# Side chain by side chain: a minibinder for a ricin B lectin domain protein

The target is a ricin B lectin domain-containing protein from the Arthrodermataceae, a family of fungi. Its binding site spans several strands and their neighboring loops, mixing aromatic rings with charged side chains.

Target sequence: MGSENYESTVPPYASTTCSSAYTPASETTLNNGLWDGYYYTVPWPDNTYLILEKGTKRAITFEQEAVILQDVNEEGQRAAQEWHCVSKDNYFAFYNPKSGKYMGHDGGDYIFAKATEPKAWECITATQHPEGGYRLSMPHYWEWLRVVTVADNGKNLSRRVHGTTLWDFVKV

Starting minibinder, 79 residues: MKVKYTKKREKRMRELLEEIFDEAEKNAKNKKEVLDYLMIMQENVKFGLENNTDEEYLKMLERLYKEFLKEFEELLKKQ

The binder's first helix lies against target Glu143, Trp144, Val161 and His162. Its second helix runs from target Glu131 and His129 past Arg135 to Leu145 and Tyr91.

All structures and binding outcomes here are computed, not measured. Each candidate makes one or two substitutions in the working design, meaning the best design so far.

## Y37F

Does Y37F improve binding to the target?

Prediction: No, it's roughly neutral. Binder Tyr37, in helix 2, rests against target His162, and phenylalanine does the same. The tyrosine hydroxyl apparently adds little. The starting sequence remains the working design.

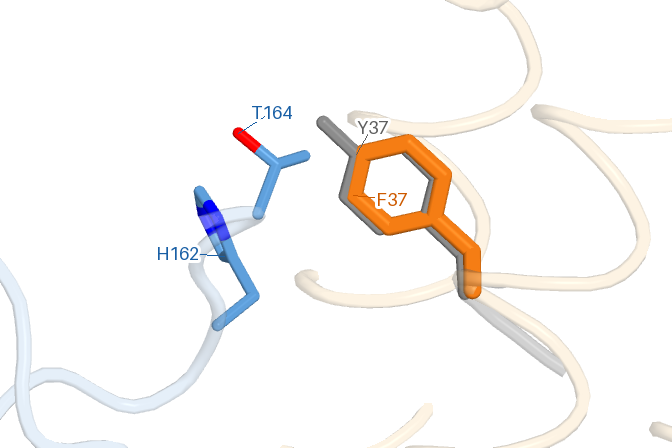
Y37F beside target His162 and Thr164, with the old side chain gray, the new one orange and target residues blue. Dashes in these pictures mark polar contacts in a single prediction; the text follows the consensus of the predictions, so the two can differ.

## L16H/Y57F

After L16H/Y57F, how well does this binder bind?

Prediction: Probably better than before. In helix 1, histidine keeps leucine's contacts with target Trp144 and Val161, while position 57 in helix 3 only grazes target Glu143 with either ring. Binder Val3 and Met13 now meet Glu143, and binder Asn44 settles against target Leu145, though binder Glu19 leaves target His162.

The gain may come from this closer fit nearby, but neither substitution can be credited alone. Both enter the working design.

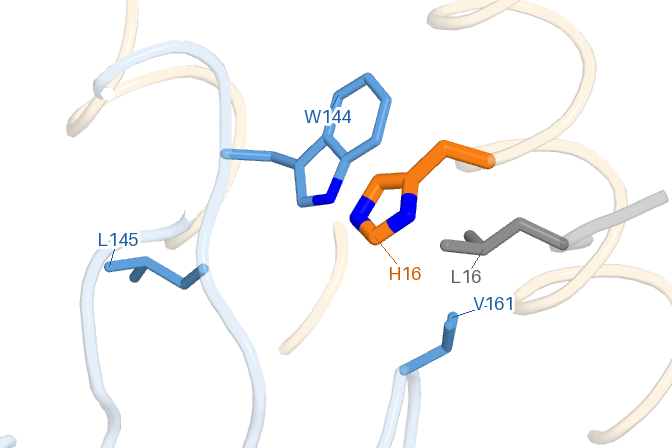
L16H with target Trp144, Leu145 and Val161.

## E43Y

Is E43Y a good idea or a bad idea for binding?

Prediction: A bad idea; modelled binding drops sharply. Binder Glu43, in helix 2, touches target Thr127 and forms a salt bridge with target Arg135. Tyrosine keeps only the Thr127 contact. The binder shifts, losing its hydrogen bond to target Tyr91 and its contacts with target Tyr6.

Binder Asp36 picks up a salt bridge to Arg135, but that seems a poor replacement for an acid at 43. Glu43 stays.

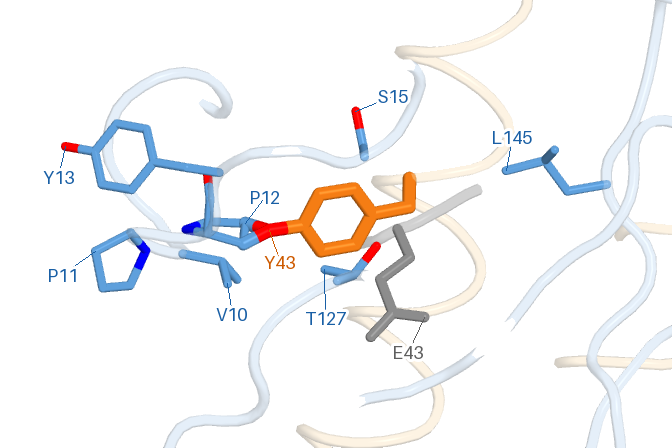
E43Y near target Pro12, Tyr13, Thr127 and Leu145.

## E23Q/I40V

Is binding gained or reduced with E23Q/I40V?

Prediction: Reduced. In helix 1, glutamine lies against target His162 as glutamate did. In helix 2, Ile40 reaches target Arg135 and Val147, whereas the shorter valine reaches only Arg135. Helix 3 also loses touch with target Tyr6.

Thinner hydrophobic packing could be responsible, as could the missing charge at 23. Neither substitution is kept.

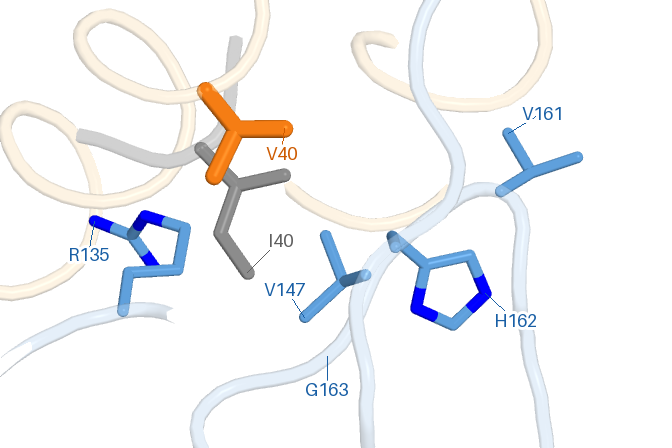
I40V among target Arg135, Val147, Val161 and His162.

## V3N/L58Q

Does V3N/L58Q improve binding?

Prediction: No, it makes little difference. Val3, in the binder's opening loop, contacts target Glu143, and Leu58, in helix 3, contacts target Tyr6. Their polar replacements find no lasting partner.

Meanwhile, binder Arg12 meets target Tyr141, and binder Asp36 and Glu43 add contacts with target Arg135. Either these gains compensate or the lost contacts matter little. The working design is unchanged.

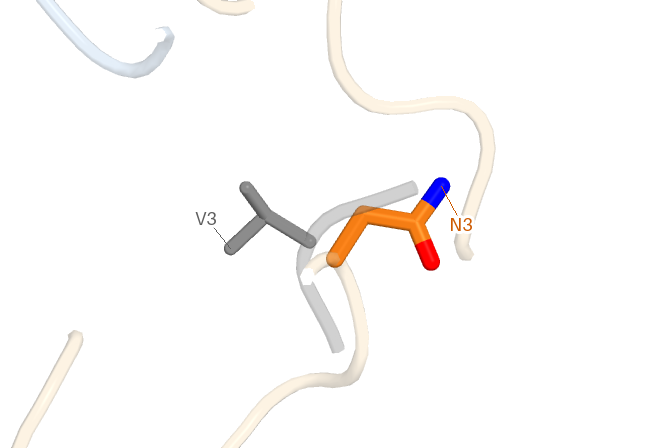
V3N, with the old binder laid onto the new pose and no target residue close enough to draw.

## N51A

How well does the binder bind after N51A?

Prediction: Probably better than before. Binder Asn51, at the end of helix 2, hydrogen-bonds to target Tyr91. Alanine gives up that bond and only brushes Tyr91 and target Trp142. The binder repositions and lets go of target Tyr6, while its Asp36 gains a salt bridge to target Arg135 and its Glu43 presses against the same arginine.

A small side chain may let the helix seat better, which can be worth more than a hydrogen bond. N51A joins the working design.

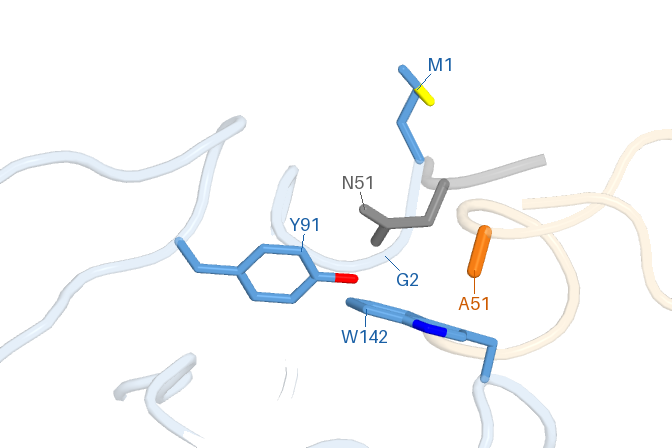
N51A with target Tyr91, Trp142, Met1 and Gly2.

## E50K

E50K: good idea or bad idea for binding?

Prediction: Bad idea; expected affinity falls. Neither glutamate nor lysine at this helix 2 position holds a stable contact with the target, so contacts don't explain the loss. Reversing the charge might have a longer-range electrostatic cost. Glu50 stays.

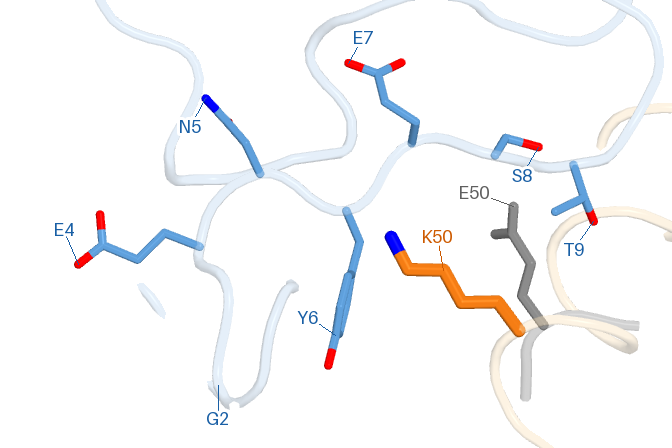
E50K near the target stretch from Glu4 to Thr9.

## I20L/E50K

Is binding gained or reduced with I20L/E50K?

Prediction: Greatly reduced. Binder Ile20, in helix 1, sits on target Val161, but leucine meets target His162 instead. Position 50 still has no regular partner. As the pose changes, target Trp144 trades binder Arg12 for Leu17, Asn44 and Leu61, and binder Val3 leaves target Glu143.

The pair fares worse than E50K alone, suggesting that leucine's different branching adds a cost. Both are dropped.

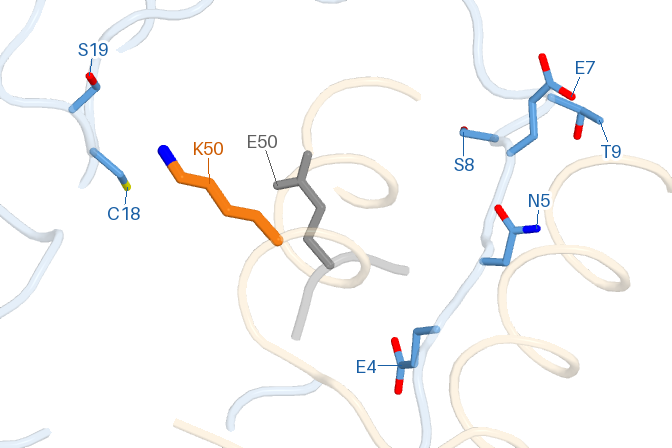
E50K in this pair, near target Glu4, Glu7, Cys18 and Ser19.

## R12I/E50N

Does R12I/E50N improve binding to the target?

Prediction: No, it makes binding much worse. Binder Arg12, in helix 1, forms a salt bridge with target Glu143 and leans on target Trp144. Isoleucine keeps the tryptophan contact but cannot pair with the acid. Binder Asn50 gains a contact with target Tyr13.

The broken salt bridge is a plausible cause, although removing Glu50 may contribute too. Neither substitution is carried forward.

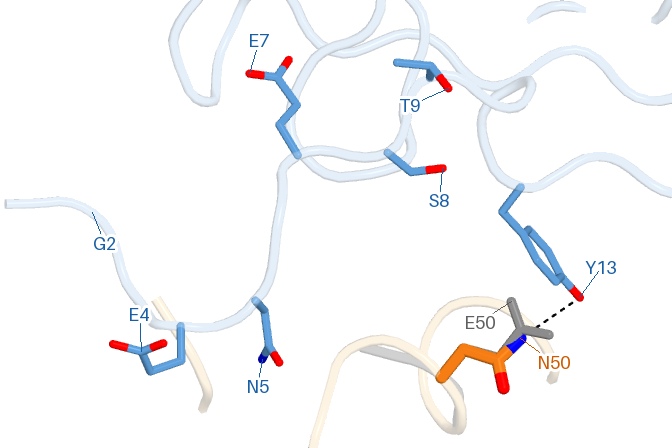
E50N near target Glu4, Glu7, Thr9 and Tyr13.

## A51F

After A51F, how well does this binder bind?

Prediction: Probably far less well. Where alanine skims target Tyr91 and Trp142, phenylalanine presses on Trp142 and target Pro11. The binder moves, and its Asn52 loses a hydrogen bond to the Trp142 backbone.

Alanine now outperforms both asparagine and phenylalanine, so this spot seems to have little room to spare. Ala51 stays.

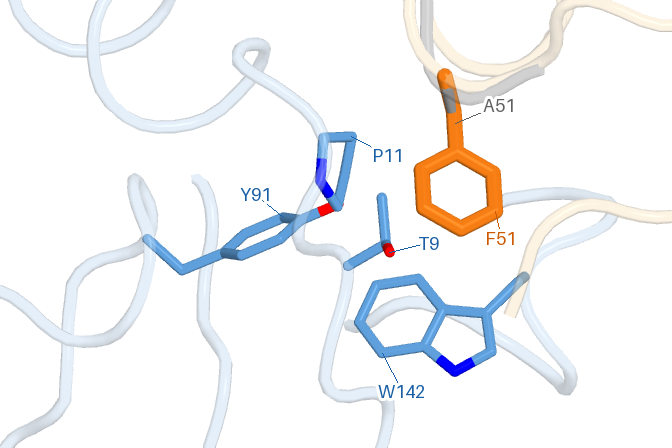
A51F with target Thr9, Pro11, Tyr91 and Trp142, the old binder laid onto the new pose.

## M1G/E50K

Is M1G/E50K a good or bad idea for binding?

Prediction: A bad one; computed binding weakens. Binder Met1 rests on target Trp142, a contact that glycine, with no side chain, loses. Position 50 remains unengaged, and the pose shifts.

E50K alone gives a broadly similar loss, so this says little about the value of Met1. The working design takes neither.

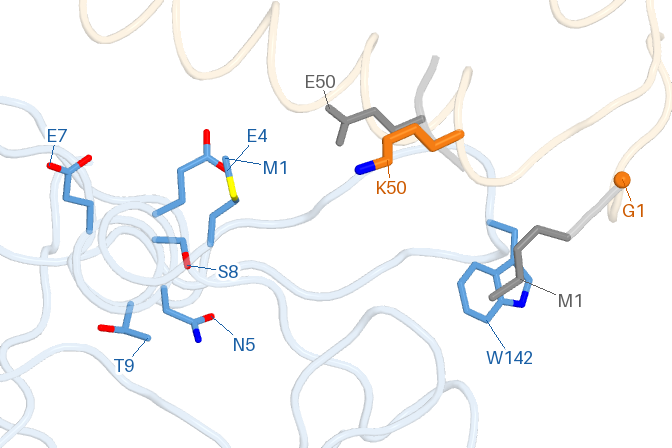
M1G/E50K with target residues including Glu4, Glu7 and Trp142.

## N44S

Is binding gained or reduced with N44S?

Prediction: Reduced. Binder Asn44, in helix 2, both hydrogen-bonds to the backbone of target Leu145 and nestles against that residue. Serine preserves the bond but loses the packing. The binder shifts, bringing its Phe57 against target Glu143.

Asparagine's extra bulk appears to count alongside its polarity, and Asn44 is retained.

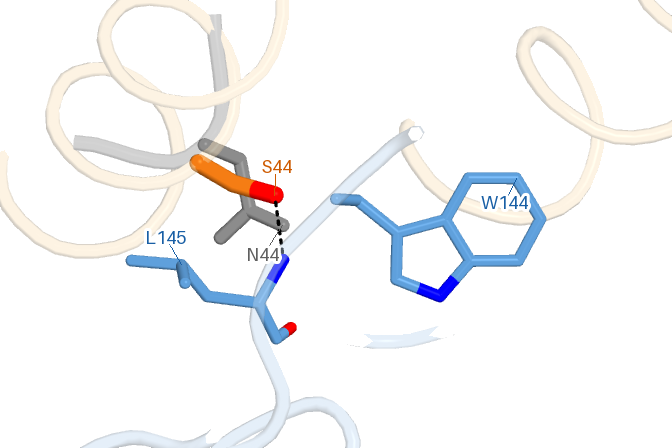
N44S beside target Trp144 and Leu145.

## I40S

Does I40S improve binding?

Prediction: No, it weakens binding severely. Binder Ile40 lies against target Arg135, while serine hydrogen-bonds to Arg135 and target His162. In the altered pose, binder Met1 and His16 also gain hydrogen bonds, and binder Glu23 slides from His162 to target Val161. However, binder Asp36 loses both its hydrogen bond to target His129 and its salt bridge to Arg135.

Together with the valine-containing candidate, this suggests that hydrophobic bulk at 40 supports the polar contacts around it. Ile40 stays.

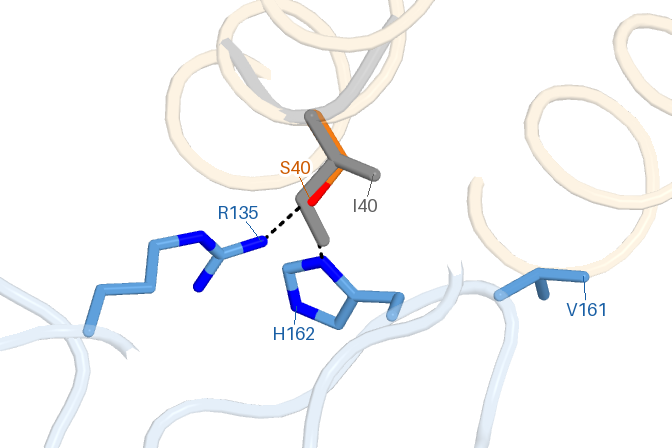
I40S with target Arg135, Val161 and His162, the old binder laid onto the new pose.

## E19F

How well does the binder bind after E19F?

Prediction: Probably much less well than before. Binder Glu19, in helix 1, touches target Val161, and phenylalanine extends to target His162 as well. Target Trp144 gains binder Leu17 and Asn44 but loses binder Arg12.

The contacts don't clearly explain so large a drop, though the lost charge or the disturbed Arg12 may play a part. The substitution is set aside.

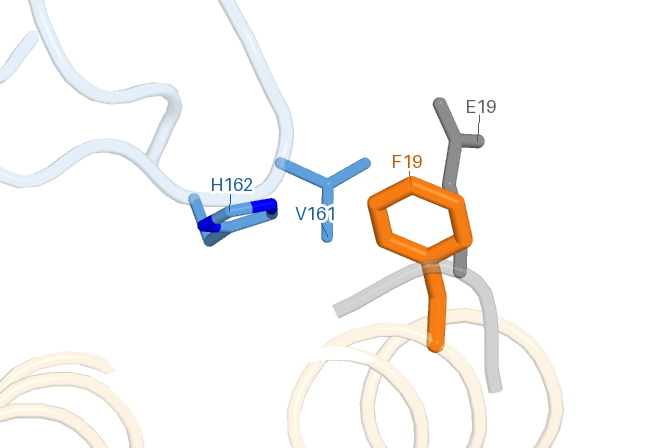
E19F beside target Val161 and His162.

## F47N

F47N: good idea or bad idea for binding?

Prediction: Neither, really. Modelled binding holds steady. Binder Phe47, in helix 2, nests among target Tyr91, Pro139, Trp142, Glu143, Trp144 and Leu145. Asparagine keeps only Tyr91 and Leu145 but adds a hydrogen bond to Tyr91.

Binder His16 also bonds to the Leu145 backbone, while binder Ile40 and Ala51 close in on target Val147 and Trp142, respectively. These gains may offset the missing ring. With no clear benefit, Phe47 remains.

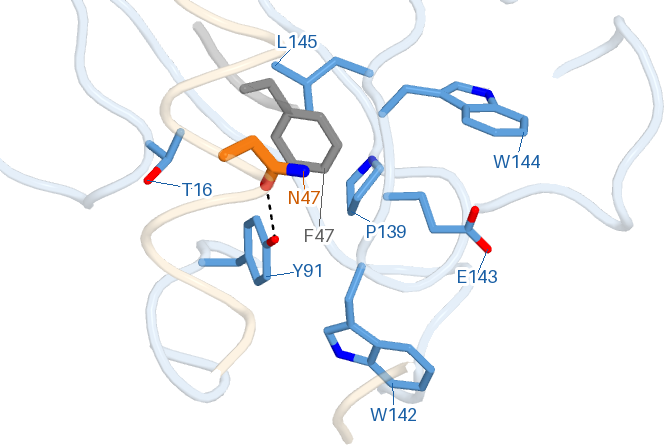
F47N among target Tyr91, Pro139, Trp142, Trp144 and Leu145.

## H16F

Is binding gained or reduced with H16F?

Prediction: Sharply reduced. Both rings contact target Trp144 and Val161 from helix 1, although the pose changes. With the partners unchanged, the cause is uncertain. Leucine and histidine are both accommodated here, so the larger phenylalanine may simply crowd the site. His16 stays.

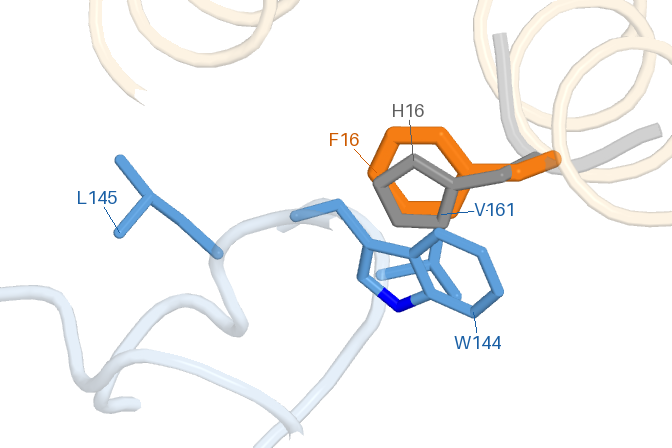
H16F with target Trp144, Leu145 and Val161.

## L16H/N51A/Y57F and what this target wants

The best design overall carries L16H/N51A/Y57F. It is predicted to bind far better than the start, with a confidently modelled interface.

Final sequence: MKVKYTKKREKRMREHLEEIFDEAEKNAKNKKEVLDYLMIMQENVKFGLEANTDEEFLKMLERLYKEFLKEFEELLKKQ

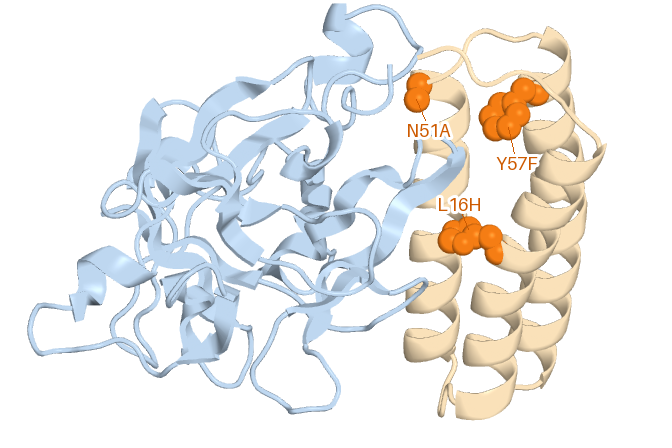
The final complex, with the target pale blue, the binder pale orange and the L16H/N51A/Y57F side chains as orange spheres.

Along binder helix 1, the predictions favor positive charge facing target Glu143, supplied by Arg12 and the untested Arg9. Against target Trp144 and Val161, they favor moderately sized side chains, histidine at 16 and isoleucine at 20, with glutamate kept at 19.

Along helix 2, they favor acids at 36 and 43 to pair with target Arg135, and a hydrophobic isoleucine at 40 between them. Asparagine at 44 offers target Leu145 both a hydrogen bond and packing. Position 47 accepts either phenylalanine or a hydrogen-bonding asparagine, 50 prefers glutamate to lysine, and 51 does best small.

The predictions argue against large aromatic rings at binder positions 16, 19, 43 and 51, against shrinking 40 or 44, and against breaking the salt bridges to target Arg135 and Glu143. An added contact is no guarantee of better predicted binding, so check what each substitution does to the contacts around it.